The target was a DUF4440 domain-containing protein from Spirosomataceae. Its binding site was a largely helical face, with strands and loops along one edge, where exposed hydrophobic side chains lay among acidic and basic ones. The binder was an antibody Fv, numbered here sequentially along each chain rather than by an antibody scheme.

Target sequence: MNITNDRQQIEKLRLIVQEAENTGNLDMMAAILADDITVIAPGSPVINTKAGGVEFLRSWFDAFYIEISYESQDIEIREDLAYEWAIYQQTTTDKQTGEKASETGRMLWIYKKYNGAWLQHFIIWNTAA

Starting design: VH: QVQLQQSGPELVRPGASVKMSCKASGYDFTDFFMHWVKQRPGQALEWIGMILPDKGETTLNQKFRGKATLNVDKSSNTAYMQLSSLTSEDSAVYYCARLVFPLSYWGQGTTLTVSS VL: DIQMTQSPASLSASVGETVTITCRASENILFFLTWYQQKQGKSPQLLVYNADILVEGVPSRFSGSGSGTQFSLKINSLQPEDFGGYFCQHGKSKVGTFGGGTKLEVK

Backbone model:
Amino acid sequence: MNITNDRQQIEKLRLIVQEAENTGNLDMMAAILADDITVIAPGSPVINTKAGGVEFLRSWFDAFYIEISYESQDIEIREDLAYEWAIYQQTTTDKQTGEKASETGRMLWIYKKYNGAWLQHFIIWNTAA
Amino acid sequence: QVQLQQSGPELVRPGASVKMSCKASGYDFTDFFMHWVKQRPGQALEWIGMILPDKGETTLNQKFRGKATLNVDKSSNTAYMQLSSLTSEDSAVYYCARLVFPLSYWGQGTTLTVSS
Amino acid sequence: DIQMTQSPASLSASVGETVTITCRASENILFFLTWYQQKQGKSPQLLVYNADILVEGVPSRFSGSGSGTQFSLKINSLQPEDFGGYFCQHGKSKVGTFGGGTKLEVK
């Protein structure tokens, strides 16, 4: 297997997430979610469907302008399975009120290879104080 | 496996309308824009517009406003494009496509011939 | 709108030669660029995405490079099956546009 190509794909997936969130591009986010995605957000029930994950993101992008950056800490790849975790810094602006909120947290992605392309299979994060 | 299956070739007279279809399978049809693209023989690809099946939101290239109308039927996972007031300039192959990075998926194309 | 300028529009080459096709974006598109091959009478086929990631099954003689506004597709040691059309497309925005295309013909 081409490990260098796999690492490049995974690193670009994180950059795609960052660009999609910073521009409110739901279609770009939806494209990189696997059909069997699991999403675990703080304080929320587990989301076990792609449709649920897309709806979560739609409600988020509809409500907020998002400014986010990720600093990758580790990427490990084994054949068709990989994980990455990163520290994120996020500021949201409520589209109706203009109110800003900032947070720092940690994101974990598990990636899986589907027909030669890496997709997000599992997403979990929590906030830092 | 993502597949986009388009309707067969069309031969129509100038001034008529035509409706072509694109049936999607292998993914959640409602989550992704369906794009339509025109290609005349020997010419570059020309973007017509896109539709998000969930709510039917459409965006058209200004060049195709009044020419193309995009619709979907969510129950059959099928996108439709209607072209009106046909002229010889509309003779082309028309593609539906899911144009989302990192991967794009294309239908096989529908050939439209407008002949007097 | 982001404009894509592709060159050359046509290119004649012999089997075994190395060729390079370029695309320039009117503004910074980071790495959001895709290369397609299109054979006569067929729909576009994906070759390279995110500027330099080769699609599984595409021969290693194909390679993409670039970032920002300048991008290239290189084909080393052309084979008979490589002649045909080539297009770039940006994906920085919801509405992607295509380069004008390059027709690669056998000399």

The structures and every effect on binding described here came from a prediction model, so they are presumably sensible estimates, but none was measured.

At the outset, the heavy chain lay against target D27, A30, A31, K50 and V54, with heavy-chain D54 forming a salt bridge to target R58. The light chain followed the helix running from target Q9 to E19. Light-chain F31 and F32 covered its hydrophobic middle, while light-chain D52 and K92 paired with target K12 and E19, respectively.

The first candidate combined heavy-chain D31V and F32H in CDR-H1, and its predicted affinity was much higher. The aspartate had rested against target V54, whereas the valine lay against target K50 and A51, a reasonable setting for a small nonpolar group. The histidine exchanged the phenylalanine's contacts with target A30, A31 and K50 for a hydrogen bond to K50, and light-chain F32 also picked up target M28. Removing a charge from a nonpolar patch and offering the lysine a polar partner could both have helped, but their shares could not be separated. This became the working design.

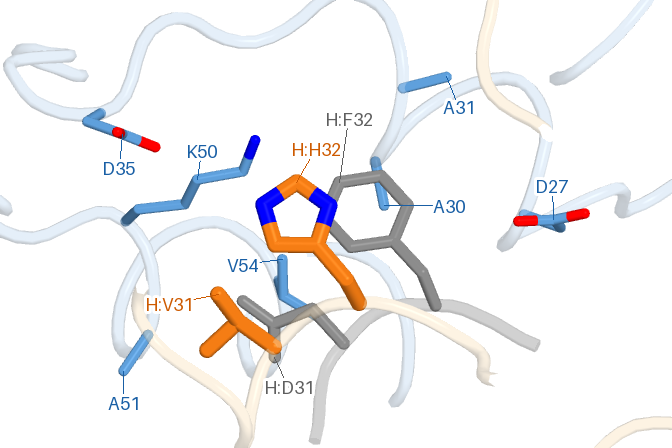
Heavy-chain D31V and F32H near target A30, A31, K50, A51 and V54, with old side chains in gray, new ones in orange and target residues in blue. These views use one predicted model apiece and draw its polar contacts as dashes; the text counts only contacts that most of the models share.

Heavy-chain H32Y together with L52D left predicted affinity about where it was. The tyrosine kept the hydrogen bond to target K50 and added contact with A30. In CDR-H2, the leucine had only grazed target L26, V54 and R58, and the aspartate formed a salt bridge to R58. However, heavy-chain E57 lost its own bridge to that arginine, and heavy-chain F33 lost target L26. One acidic partner seemed simply to have displaced another, and neither mutation was kept.

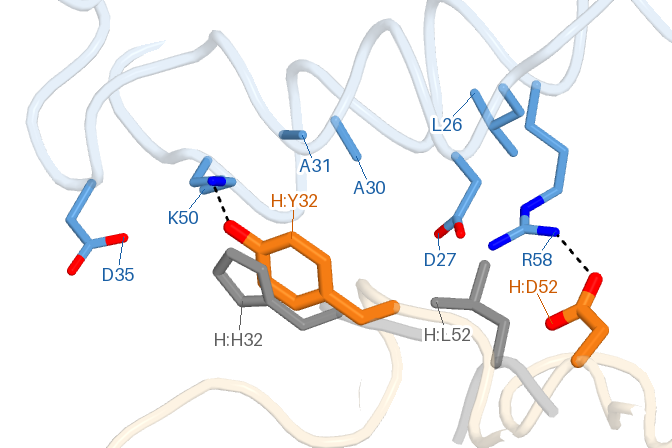
Heavy-chain H32Y and L52D with target L26, A30, K50 and R58.

With heavy-chain F33Y and light-chain D52T, the model judged the antibody less likely to bind. The CDR-H1 phenylalanine had touched both target L26 and D27, but the tyrosine held only D27. In CDR-L2, the threonine reduced the salt bridge with target K12 to a hydrogen bond. Either loss might have outweighed the new contacts elsewhere, between heavy-chain V31 and target V54 and between heavy-chain L103 and target A117. The working design stayed as it was.

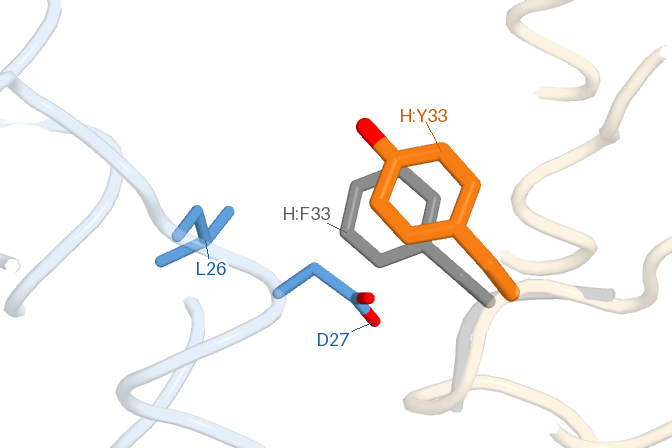
Heavy-chain F33Y beside target L26 and D27.

Heavy-chain K55R paired with light-chain V95P raised predicted affinity. The CDR-H2 arginine did what the lysine had done, bridging to target E55 while lying against the like-charged R58. Neither valine nor proline in CDR-L3 made a lasting contact with the target, but the adjacent light-chain K94 moved from target N25 into a salt bridge with D27. Proline restricts the backbone and may have set the loop in a shape that favored this pairing, although it was never tried alone. Both mutations were carried forward.

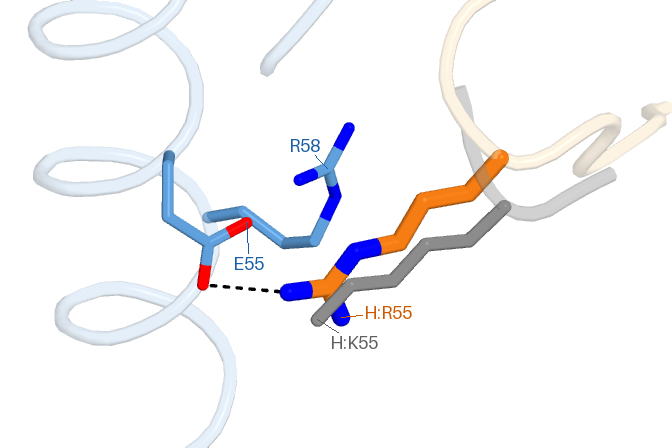
Heavy-chain K55R beside target E55 and R58.

Heavy-chain V100Y, in CDR-H3, made no appreciable difference to predicted affinity. The valine had sat against target A31, and the much larger tyrosine found no consistent partner. That small contact was apparently dispensable, and the extra bulk bought nothing, so the valine remained.

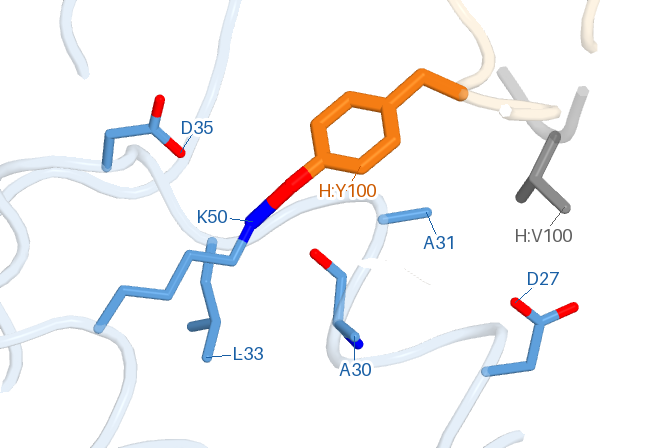
Heavy-chain V100Y near target D27, A30, A31 and D35.

Predicted affinity fell steeply for the candidate carrying heavy-chain F33H and light-chain D52Q. In the working design, heavy-chain F33 now spanned target L26, D27 and A30. The histidine hydrogen-bonded to D27 but gave up both nonpolar neighbors, while the glutamine replaced the salt bridge to target K12 with a hydrogen bond. Nearby, heavy-chain M50 lost target D27, and heavy-chain H32, which by then was bonded to target D35, returned to K50. The new hydrogen bonds seemed poor compensation for hydrophobic contact and a charge pair, and the candidate was dropped.

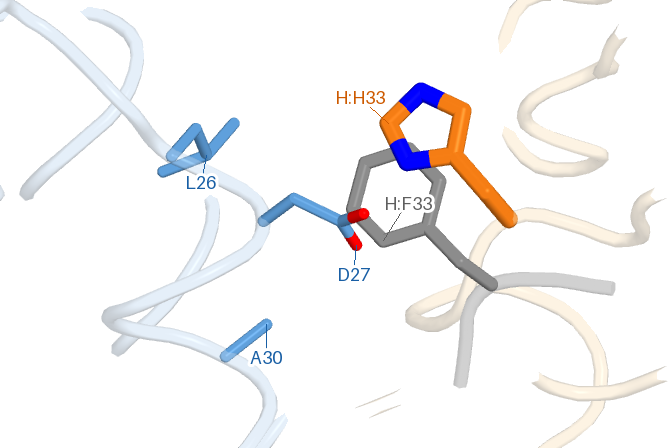
Heavy-chain F33H with target L26, D27 and A30.

By the model, the single mutation heavy-chain F101A made binding more likely. The CDR-H3 phenylalanine had rested against target I32, whereas the alanine scarcely reached target A31. Elsewhere, heavy-chain H35 gained a hydrogen bond to target D27. Giving up an aromatic contact would ordinarily be a cost, so the ring may have been slightly too bulky, with its removal letting the heavy chain settle against D27. The alanine joined the working design.

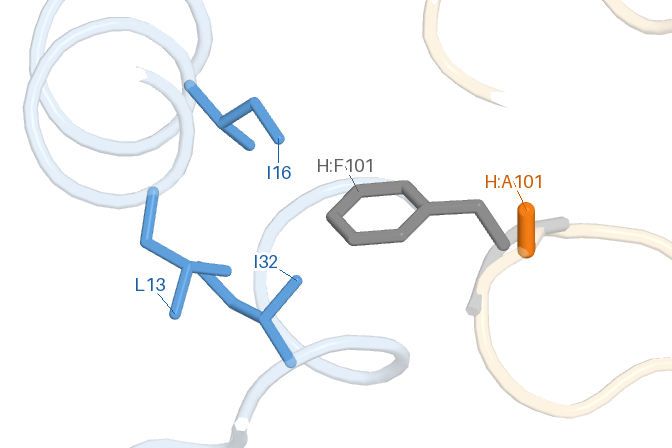
Heavy-chain F101A near target L13, I16 and I32.

Reversing an earlier mutation with heavy-chain R55K, alongside light-chain F32L, gave essentially the same predicted affinity. The lysine kept the arginine's contacts with target E55 and R58, though heavy-chain D54 lost its bridge to R58. In CDR-L1, the phenylalanine had covered target I16, E19 and M28, and the shorter leucine only brushed them. These thinner contacts did not explain the unchanged result, but it suggested that either basic residue could serve at heavy-chain 55. The working design was retained.

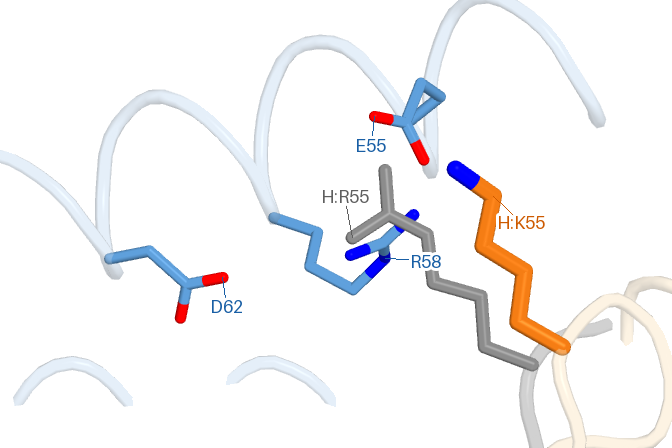
Heavy-chain R55K with target E55, R58 and D62.

Light-chain I53P, in CDR-L2, lowered predicted affinity. Proline touched target Q9 just as isoleucine had, and the losses appeared in the other chain: heavy-chain H35 no longer bonded to target D27, and heavy-chain P102 left target L119. A constrained backbone here may have shifted how the whole Fv sat on the target. The mutation was discarded.

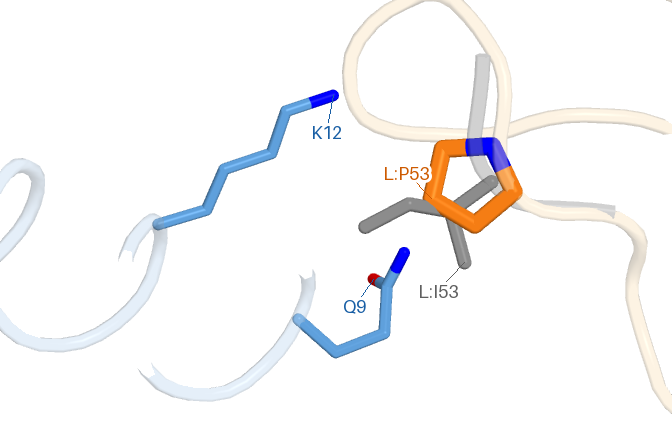
Light-chain I53P beside target Q9 and K12.

When heavy-chain D54N was combined with light-chain F32L, the antibody was about as likely to bind as before, by the model. The CDR-H2 aspartate had bridged to target R58 while sitting near the acidic E55. Asparagine kept a hydrogen bond to R58 and removed that repulsion, plausibly an even trade. The leucine again made only glancing contact with target I16, E19 and M28, with no evident penalty. Neither mutation was adopted.

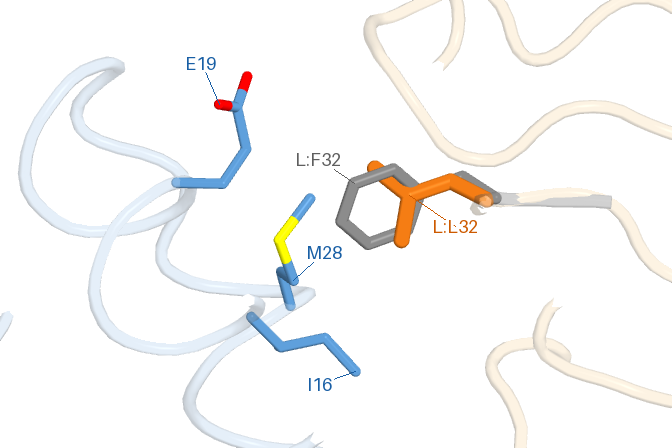
Light-chain F32L with target I16, E19 and M28.

Heavy-chain F33Q with light-chain F31E produced a far lower predicted affinity. The glutamine retained target D27 but lost L26 and A30. The CDR-L1 phenylalanine had lain across target K12, L15 and I16, and the glutamate replaced all of this with a salt bridge to K12. Heavy-chain H32 and M50 also lost their respective contacts with target D35 and D27, and heavy-chain R98 came close to the like-charged target K50. Stripping hydrophobic cover from both parts of the site was the likely cause, and the pair was rejected.

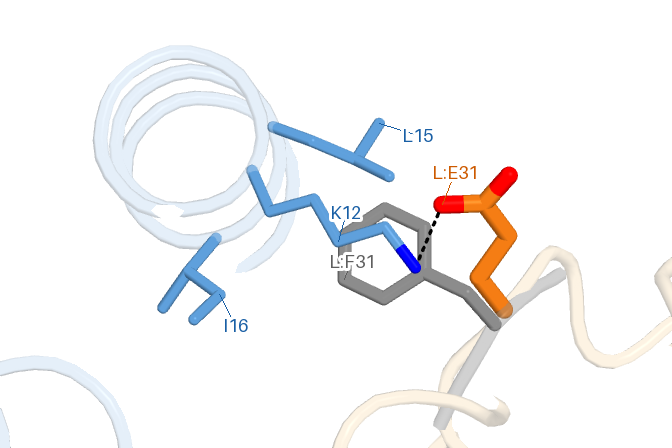
Light-chain F31E with target K12, L15 and I16.

Predicted affinity hardly moved with light-chain I53T. Threonine, branched like isoleucine but smaller and polar, kept the contact with target Q9. Taken with the proline result, this suggested that backbone geometry mattered more here than hydrophobicity. The working design kept its isoleucine.

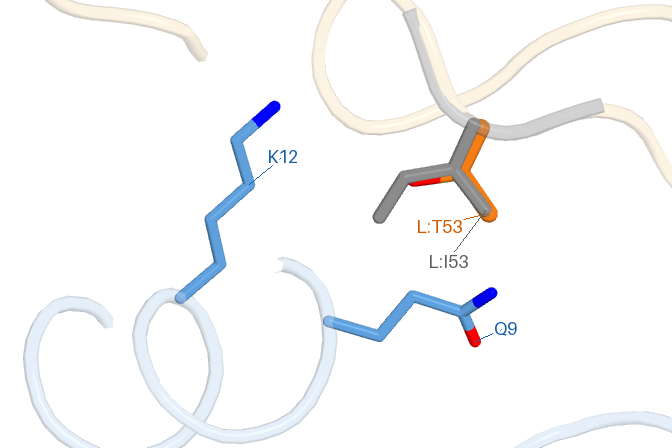
Light-chain I53T beside target Q9 and K12.

Light-chain F32W and the framework mutation light-chain Y49F together made the antibody less likely to bind, according to the model. The tryptophan kept target I16 and E19 but lost M28, and light-chain K92 lost its salt bridge to E19. At light-chain 49, the tyrosine had only skimmed target Q9 and A117, while the phenylalanine settled against Q9. The larger indole may have crowded the neighborhood of E19, though a cost from the framework mutation could not be excluded. Both were left behind.

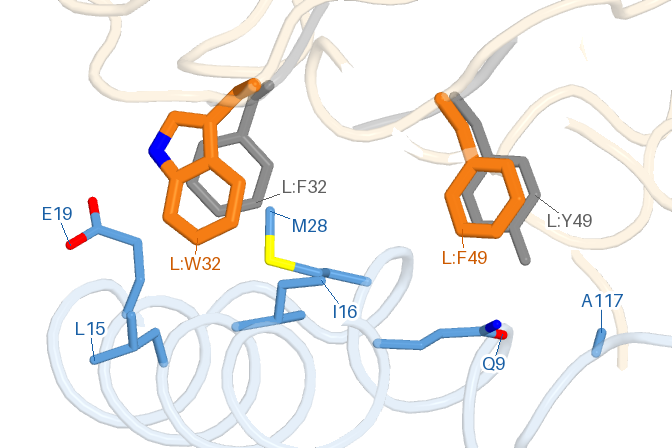
Light-chain F32W and Y49F with target Q9, I16, E19, M28 and A117.

For heavy-chain H35N combined with light-chain F31E, predicted affinity was much lower. The CDR-H1 histidine had hydrogen-bonded to target D27, whereas the shorter asparagine made no stable contact. The glutamate once more paired with target K12 at the expense of L15 and I16, and light-chain I53 gained contact with K12. Both candidates containing this glutamate suffered large drops, which pointed to the value of the phenylalanine, but the lost histidine bond could have contributed too. The working design was unchanged.

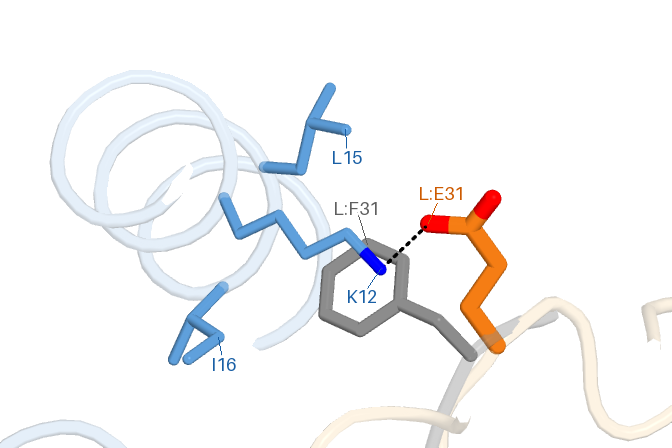
Light-chain F31E against target K12, L15 and I16.

Heavy-chain F33E and light-chain F32R reduced predicted affinity. The glutamate made a backbone-mediated hydrogen bond with target D27, but it placed acid beside acid and abandoned L26 and A30. The arginine formed no salt bridge with the nearby target E19 and, of the phenylalanine's partners, kept only I16. Heavy-chain H35 and M50 both lost target D27, and heavy-chain H32 lost D35. Charged side chains appeared ill suited to these partly hydrophobic surfaces, and the candidate was set aside.

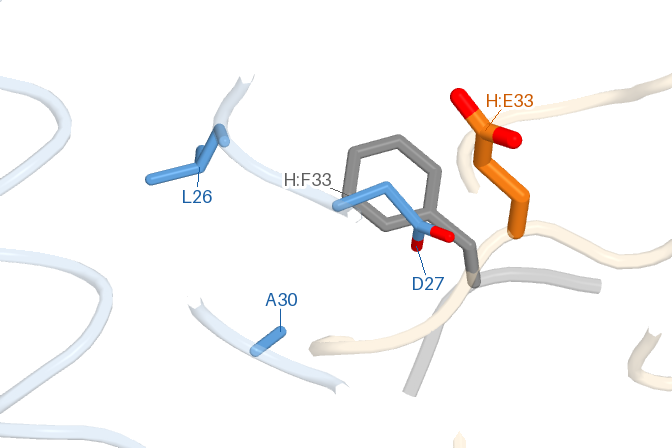
Heavy-chain F33E with target L26, D27 and A30.

The best design overall was therefore the one completed by heavy-chain F101A, which also carried heavy-chain D31V, F32H and K55R and light-chain V95P. Its predicted affinity was far higher than that of the starting design, and its interface was modelled with confidence.

Final design: VH: QVQLQQSGPELVRPGASVKMSCKASGYDFTVHFMHWVKQRPGQALEWIGMILPDRGETTLNQKFRGKATLNVDKSSNTAYMQLSSLTSEDSAVYYCARLVAPLSYWGQGTTLTVSS VL: DIQMTQSPASLSASVGETVTITCRASENILFFLTWYQQKQGKSPQLLVYNADILVEGVPSRFSGSGSGTQFSLKINSLQPEDFGGYFCQHGKSKPGTFGGGTKLEVK

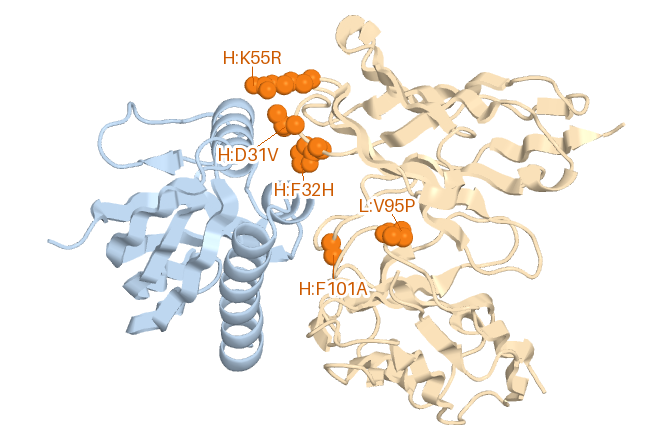
The whole final complex, with the target in pale blue, the binder in pale orange and the side chains that differ from the start as orange spheres.

For this target, the predictions favored phenylalanine at heavy-chain 33, over target L26, D27 and A30, and at light-chain 31, over target K12, L15 and I16. Every candidate that replaced either fared worse, although each also carried another mutation. Around these rings, the favored design surrounded target D27 with heavy-chain H35 and M50 and light-chain K94, and it matched target K12 and E19 with an acid at light-chain 52 and a base at light-chain 92. In CDR-H1, it had a small nonpolar residue at heavy-chain 31 and a hydrogen-bonding ring at 32. The model preferred alanine to phenylalanine at heavy-chain 101, and proline at light-chain 95 was part of a favorable pair.

There was apparent latitude for either base at heavy-chain 55, aspartate or asparagine at heavy-chain 54, valine or tyrosine at heavy-chain 100, phenylalanine or leucine at light-chain 32, and isoleucine or threonine at light-chain 53. The predictions argued against proline at light-chain 53 and, less directly, against tryptophan or arginine at light-chain 32 and removing the charge at light-chain 52. Most consistently, they disfavored giving up broad hydrophobic contact in return for a hydrogen bond or salt bridge.